Student: The target is peptide deformylase from Coriobacteriia.

Target sequence: MSGMKDIVCAPDDRLMTECAPIERVDGSVKALAKRMLKDMYASDGCGLAAPQVGALVQLVVIDVDHADGEGSKNPYVLVNPKVVVADGPERTTSEGCLSFPGISVEVSRPSHVVVEARNLDGDLMRYEAQDNLLAVCLQHEIDHLHGITMVDHLSPAKRIAALRDYQEAVAAGALPGETSTE

Starting minibinder: MSEDDVPEVRVSYYRNPRGEPLGRIYQFRGVRTAEDRAAVEERIRRLRELLDELDRARRAAER

Structure prediction before any mutation:
Amino acid sequence: MSGMKDIVCAPDDRLMTECAPIERVDGSVKALAKRMLKDMYASDGCGLAAPQVGALVQLVVIDVDHADGEGSKNPYVLVNPKVVVADGPERTTSEGCLSFPGISVEVSRPSHVVVEARNLDGDLMRYEAQDNLLAVCLQHEIDHLHGITMVDHLSPAKRIAALRDYQEAVAAGALPGETSTE
Amino acid sequence: MSEDDVPEVRVSYYRNPRGEPLGRIYQFRGVRTAEDRAAVEERIRRLRELLDELDRARRAAER
Repeated sequence: MSGMKDIVCAPDDRLMTECAPIERVDGSVKALAKRMLKDMYASDGCGLAAPQVGALVQLVVIDVDHADGEGSKNPYVLVNPKVVVADGPERTTSEGCLSFPGISVEVSRPSHVVVEARNLDGDLMRYEAQDNLLAVCLQHEIDHLHGITMVDHLSPAKRIAALRDYQEAVAAGALPGETSTE
Repeated sequence: MSEDDVPEVRVSYYRNPRGEPLGRIYQFRGVRTAEDRAAVEERIRRLRELLDELDRARRAAER
């Protein structure tokens, strides 16, 4: 119960709020990144954005296909990430989100992305991905920094259906990191 | 630092635990100004073209 209560879940307004750029990477930003990585792994997520832990700053952590806690983790910390290229054919994939426990939705996104960010050492980074979970996860997590969630990509009818499914999942006890049991 | 006059670019691949590449990662040091950024953009474009060429050649050789 403990770790899952730290994840901000819909309909919390922080998930609908524009996050502030990080002006300087200091000890508090590094501590936040460490906390975010811990929470991401504890909830078996492939990424996490700072508003999902209640911090309204532009910080994202990613590790999209890690082994279950073995020494094969490959995390990246993205400071002030921005999608600088989003093109290629759109692809529809099933997305889950730690802030919408118990549901998955079909989202169409550009299949090719380039993301620019700074790392914790202040270096300029570019992350390029195409047609895979990394491409989806980068877009998903950066959306959170702008108050955009996966259901915002759905048609009005599909969004209503998804939110009803979410309400039912929460009523049935769904928690961050859970997927449909059936 | 008194190194090269061109910002250093390092390229790596984001790999899953099975070693499969999921993406390319470019890391640039010393990019602080708009001038630095403009110089890096041309370098990025050329490097990306080269890496795409090498990937195509490798796939052709694996038939």

All structures and outcomes here are model predictions, untested by experiment.

The first mutant combines P17→L, G23→V and Y26→E. Binder P17 rests on target D65, G23 grazes target E128, A129 and L134, and Y26 lies against target R126, their backbones hydrogen-bonded. What happens?

Tutor: It underperforms the start in silico and has no reliable pose. Losing the ring against target R126 or crowding binder position 23 could be responsible.

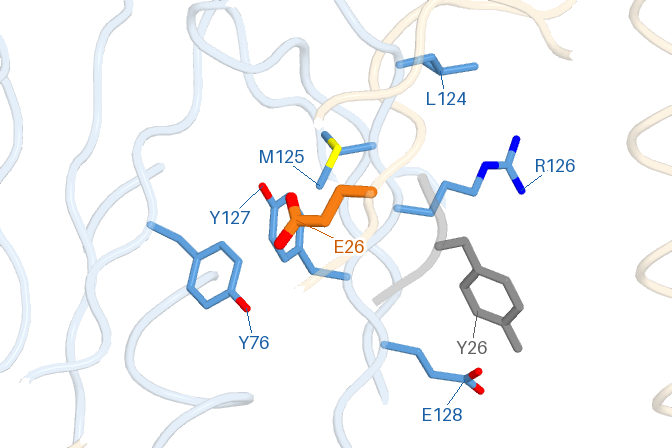
Y26→E overlaid on the earlier pose near target R126, with the old side chain gray, the new one orange and target residues blue. Here and below, any dashes link polar atoms that lie close in one sampled model; the description keeps to bonds found in a majority of the models.

Student: What about Y14→E, P17→A and F28→M? Y14, on the binder's first strand, hydrogen-bonds to target D63, V64 and N74 and contacts V64, Y76 and L134. Binder P17 meets target D65, and F28 meets target L124 and R126.

Tutor: This roughly ties with the start, which stays. Binder E14 loses the tyrosine's contacts and sits near like-charged target D65, while A17 makes no lasting contact. M28 keeps the phenylalanine's contacts and adds target M125. Gains may offset losses, but the contacts don't clearly explain the tie.

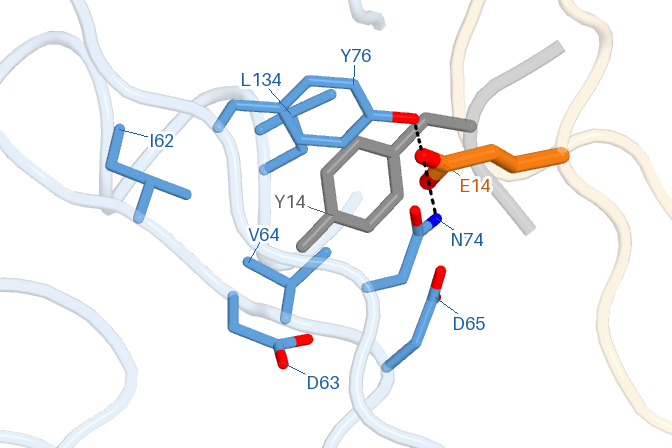
Y14→E beside target V64, D65, Y76 and L134.

Student: And R24→M? On the binder's second strand, R24 pairs its backbone with that of target E128.

Tutor: The mutant underperforms in silico, and its placement is uncertain. Methionine can make the same backbone bond, so arginine's positive charge may matter beside the acidic E128.

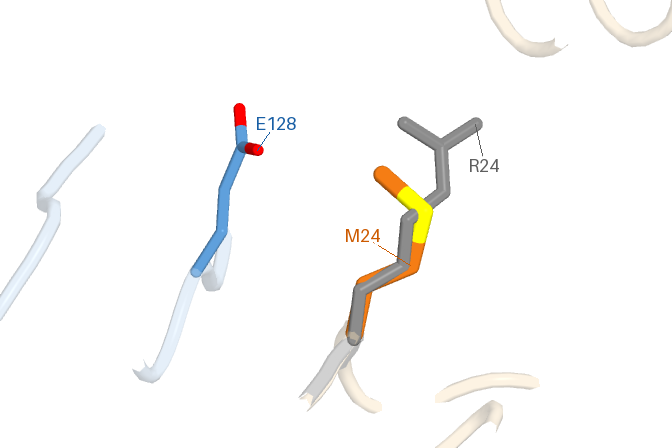
R24→M next to target E128.

Student: Next come Y14→I, N16→K and E41→Q. Binder Y14 covers target V64, Y76 and L134, loop residue N16 touches target D65, and helix residue E41 forms a salt bridge with target R126, near E116.

Tutor: Together they underperform the start in silico. No dependable pose emerges, so the missing ring and the neutralized salt bridge partner are only possible causes.

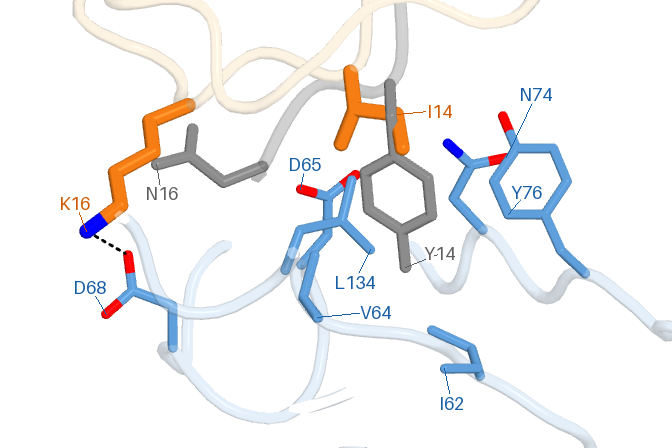
Y14→I and N16→K near target V64, D65 and Y76.

Student: How does F28→Y fare? Binder F28 bonds to the backbone of target L124 and leans on L124 and R126.

Tutor: It performs about the same and is not kept. Tyrosine preserves those contacts, suggesting that its hydroxyl is tolerated but adds little.

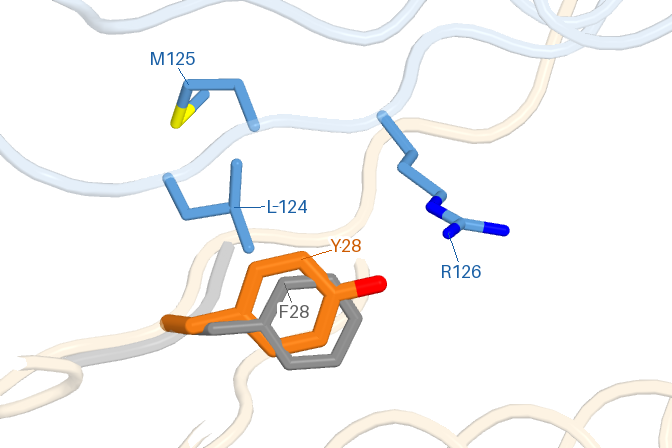
F28→Y with target L124, M125 and R126.

Student: What of R32→I, at a binder loop position with no consistent target contact?

Tutor: It outperforms the start in silico and becomes the best design so far. I32 settles against target L124, and that nonpolar contact may help in this version of the binder.

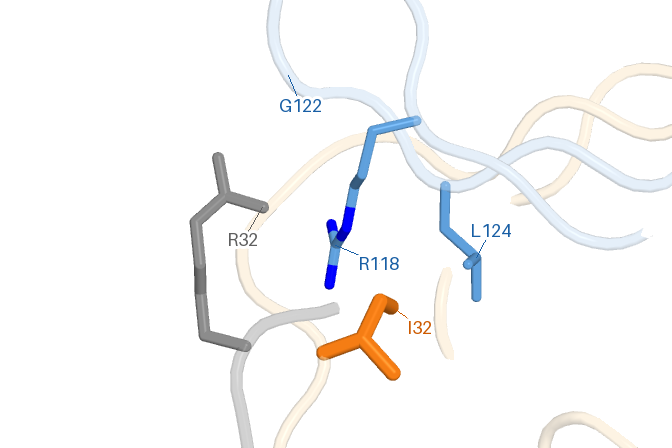
R32→I near target R118, G122 and L124.

Student: Suppose that design takes P17→A, L22→M and G23→A. Binder P17 touches target D65, L22 bonds through its backbone to target N132 and contacts L134, and G23 skims target E128, A129 and L134.

Tutor: In silico it underperforms by a wide margin, with no trustworthy pose. Alanine may not fit where glycine lies so near the target, though this mutant cannot separate the three mutations.

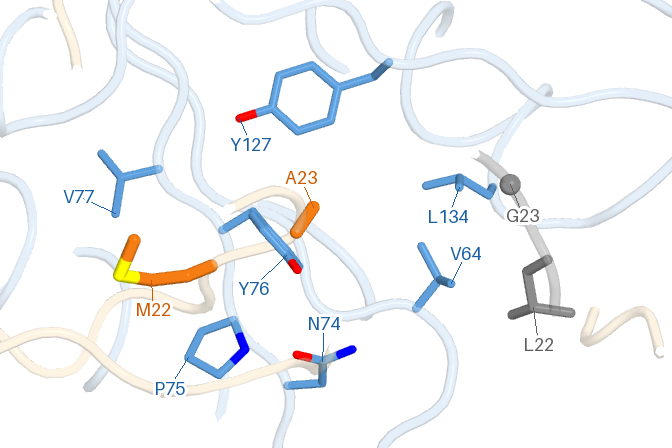
L22→M and G23→A overlaid on the earlier pose, with target V64, Y76 and L134.

Student: And P17→A and L22→M with R10→E? Binder R10, on the first strand, has no regular target partner.

Tutor: This combination outperforms in silico, and all three mutations carry forward. M22 keeps the leucine's contacts and also lies against target V64 and N132. A17 brushes target D65 and S72, E10 stays unengaged, and binder R29 gains a salt bridge with target D123. Methionine's reach may suit the nonpolar patch, but its contribution isn't isolated. Suspicion for the previous result now falls more on G23→A.

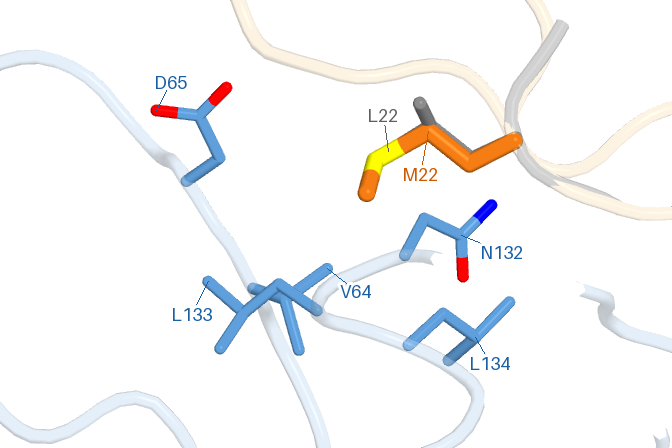
L22→M among target V64, N132 and L134.

Student: What do I25→H, Q27→M and R48→E do? Binder I25 sits against target Y76 and Y127, Q27 hydrogen-bonds to target D123 and touches M125, and helix residue R48 forms a salt bridge with target E128.

Tutor: They greatly underperform the best design so far in silico, leaving the pose unresolved. Each is a plausible culprit: histidine brings polarity to an aromatic patch, methionine cannot donate glutamine's hydrogen bond, and glutamate would face a like charge.

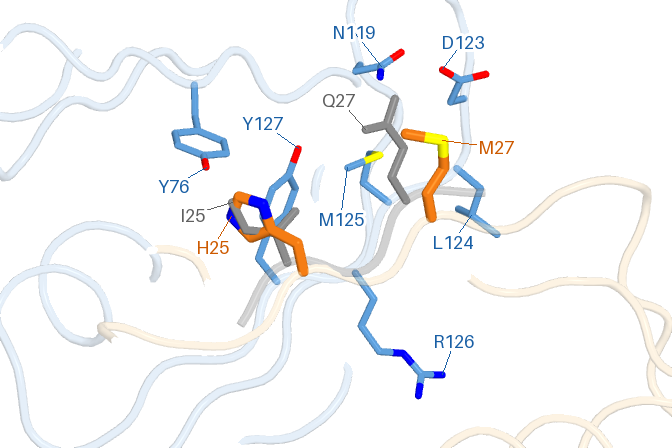
I25→H and Q27→M near target Y76, D123, M125 and Y127.

Student: Consider Y14→Q, I32→Y and V40→Y. Binder Y14 bonds to the backbones of target V64 and N74 and covers V64, Y76 and L134. I32 contacts target L124, which binder helix residue V40 only grazes.

Tutor: The mutant underperforms heavily in silico. Q14 keeps the packing and the N74 bond but loses the V64 bond. Y40 now meets target L124, Y32 merely brushes target R118, and binder R15 loses a backbone bond to target N74. The two new rings may shift how the binder sits.

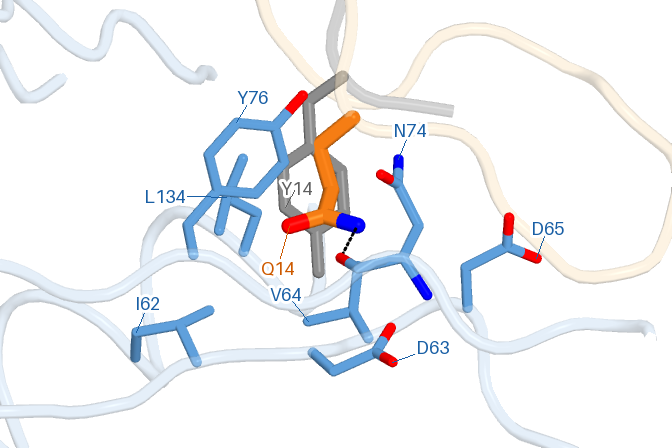
Y14→Q beside target V64, N74, Y76 and L134.

Student: How about Y26→H, Q27→V and E41→P? Binder Y26 and E41 both engage target R126, while Q27 meets target D123 and M125.

Tutor: This one underperforms badly in silico, without a credible pose. Proline probably disturbs the helix besides removing a salt bridge, and valine's side chain cannot hydrogen-bond to D123, but the blame can't be divided.

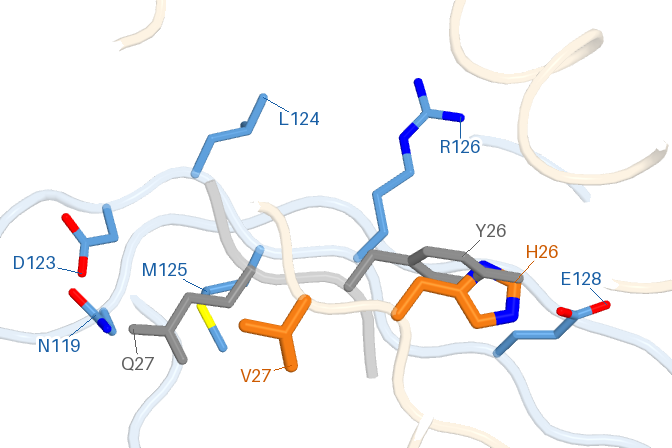
Q27→V and Y26→H overlaid on the earlier pose near target D123, M125 and R126.

Student: What does G23→A do alone? That second-strand glycine lightly touches target E128, A129 and L134.

Tutor: One added methyl group makes the binder underperform severely in silico, and it can no longer be placed reliably. Either space is tight or the strand needs a backbone shape that glycine adopts more easily.

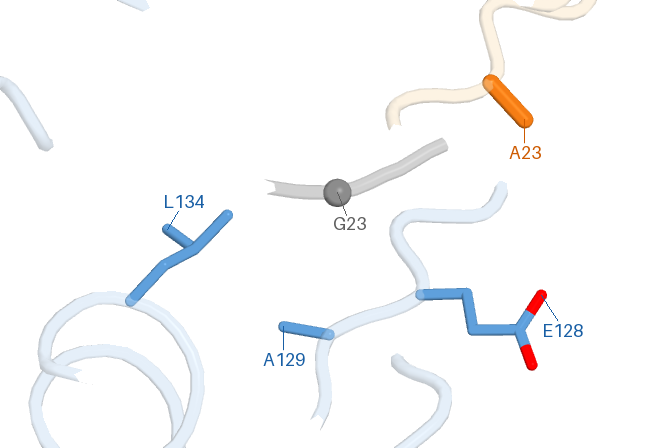
G23→A overlaid on the earlier pose beside target E128, A129 and L134.

Student: Then N16→K, R24→H and Q27→R? Binder N16 touches target D65, R24 pairs with the backbone of target E128, and Q27 contacts target D123 and M125.

Tutor: They underperform sharply in silico and give no convincing pose. Positive charges near D65 and D123 look complementary, but longer side chains may fit poorly, or losing binder R24 may outweigh any benefit.

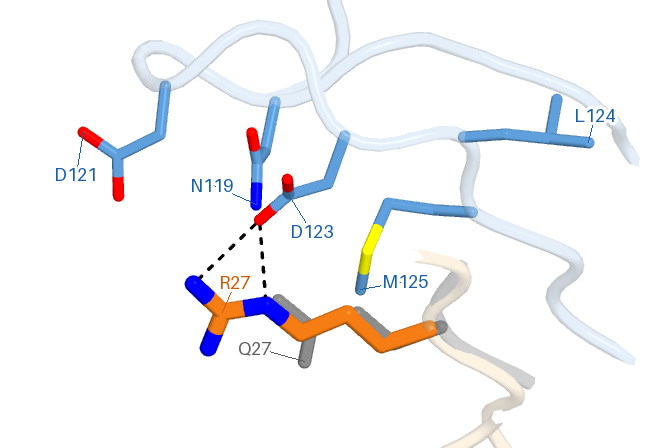
Q27→R near target D121, D123 and M125.

Student: What follows from V11→A, F28→L and L54→R? Binder F28 contacts target L124 and bonds to its backbone. V11 on the first strand and L54 on the helix have no stable target contacts.

Tutor: The mutant outperforms in silico and is now the best design so far. L28 keeps both interactions with L124, so a ring seems unnecessary, while A11 and R54 stay out of contact. Binder M22 gains target D65, Y14 loses its bond to target N74, and I32 leaves target L124. These shifts don't clearly explain the gain.

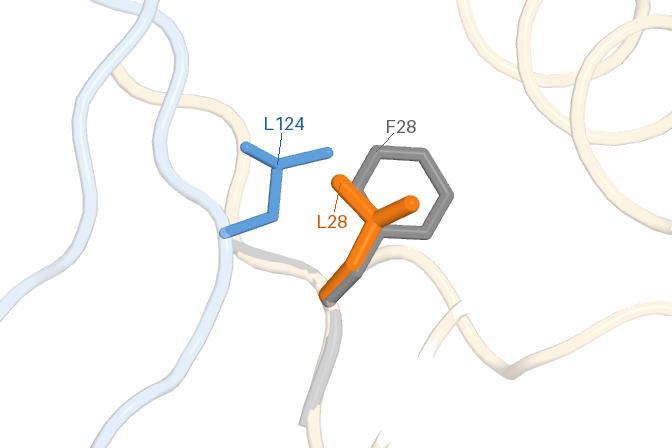
F28→L against target L124.

Student: Take Y14→A, G23→E and G30→A. Binder Y14 now contacts target I62, V64, Y76 and L134, G23 still skims target E128, A129 and L134, and loop residue G30 grazes target D123.

Tutor: In silico, that underperforms by a large margin, with no settled pose. Alanine would leave the nonpolar patch largely uncovered, and glutamate would bring bulk and like charge beside target E128.

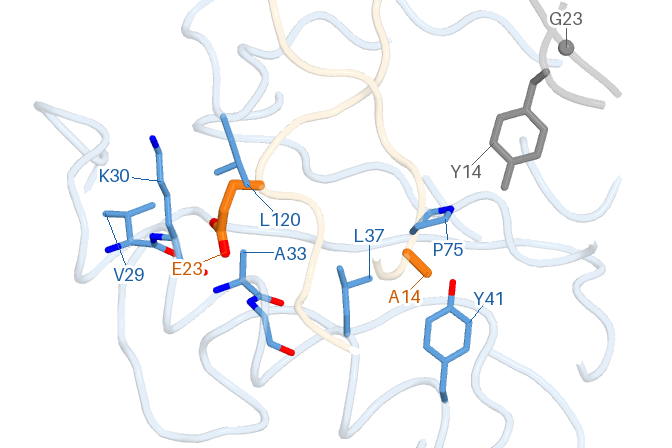
Y14→A and G23→E overlaid on the earlier pose, with target residues including L37, Y41 and P75.

Student: And G23→E with M22→I and L28→M? Binder M22 contacts target V64, D65 and L134 and bonds to N132, while L28 pairs with target L124.

Tutor: It also underperforms greatly in silico, and its position is unclear. Replacing glycine is the leading suspect, given G23→A alone, though branched isoleucine could contribute. M28 appears earlier in a mutant that ties.

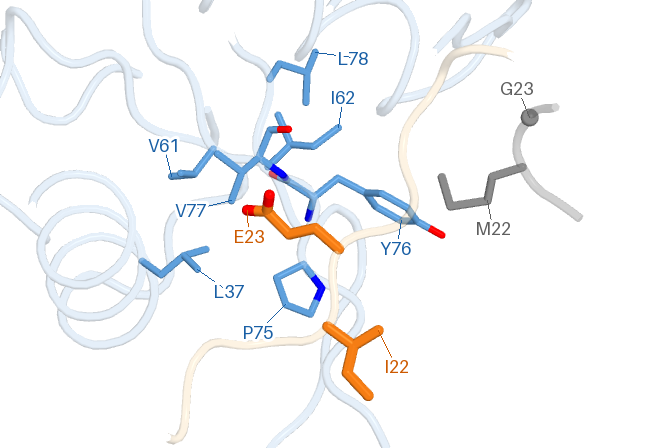
M22→I and G23→E overlaid on the earlier pose, with target I62, P75 and Y76.

Student: How does G23→A fare in the current design, where the glycine has the same light contacts?

Tutor: Again it underperforms strongly in silico, this time with a pose to inspect. A23 presses on target A129. Binder M22 loses target V64 and D65, and N16 loses a hydrogen bond to D65, although A17 gains one through its backbone. The methyl seems to push the neighboring segment out of place, so a new contact can cost more than it brings.

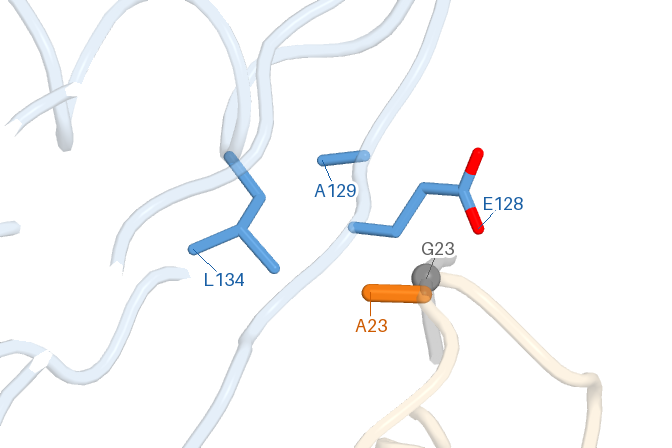
G23→A with target E128, A129 and L134.

Student: What about I32→R? It restores the original loop residue, where isoleucine now has no persistent target contact.

Tutor: It outperforms the best design so far in silico and is kept. R32 has no persistent contact either. Binder Q27 gains packing against target D123, and R48 against target E128, while R29 loses its salt bridge to D123. Perhaps isoleucine helps only while it reaches target L124, and a charged residue suits the loop otherwise.

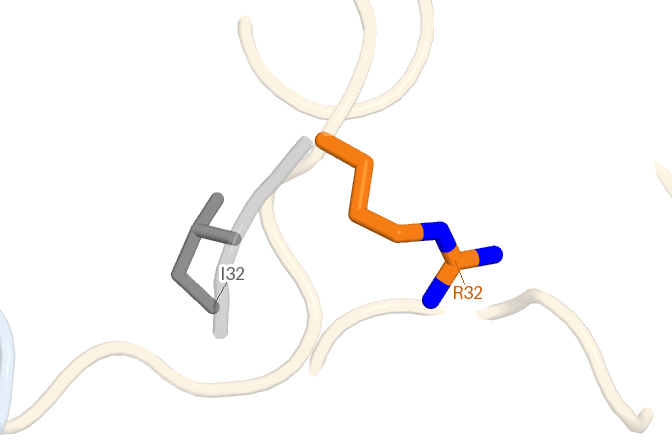
I32→R, with no target residue close enough to be drawn.

Student: Which design is best overall?

Tutor: That last one, which far outperforms the start in silico and has a confidently predicted interface. It carries R10→E, V11→A, P17→A, L22→M, F28→L and L54→R.

Final sequence: MSEDDVPEVEASYYRNARGEPMGRIYQLRGVRTAEDRAAVEERIRRLRELLDERDRARRAAER

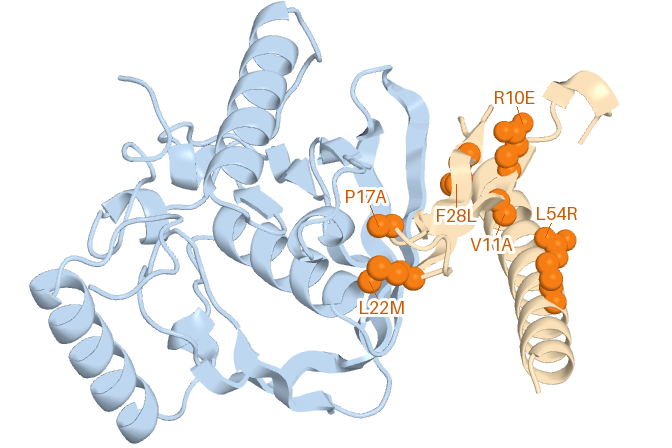
The final complex, with the target pale blue, the binder pale orange and side chains that differ from the start as orange spheres.

Student: So what does this target want from a binder?

Tutor: The predictions favor a strand laid along the target's own, with the backbones of binder R24, Y26 and L28 bonded to target E128, R126 and L124. Between them, nonpolar I25 meets target Y76 and Y127, and polar Q27 hydrogen-bonds to target D123. Position 28 appears to accept several largely nonpolar side chains.

Binder Y14 and M22 cover the patch around target V64, although one mutant lacking Y14 ties. From the helix, R37, E41 and R48 complement the charges of target E116, R126 and E128, and I44 rests on R126. Support for most of these side chains comes from modelled contacts and combined mutations.

The clearest predicted preferences are for glycine at binder position 23 and arginine over methionine at 24. More tentatively, the predictions disfavor proline in the helix, acidic residues facing target E128, and a polar residue at binder position 25.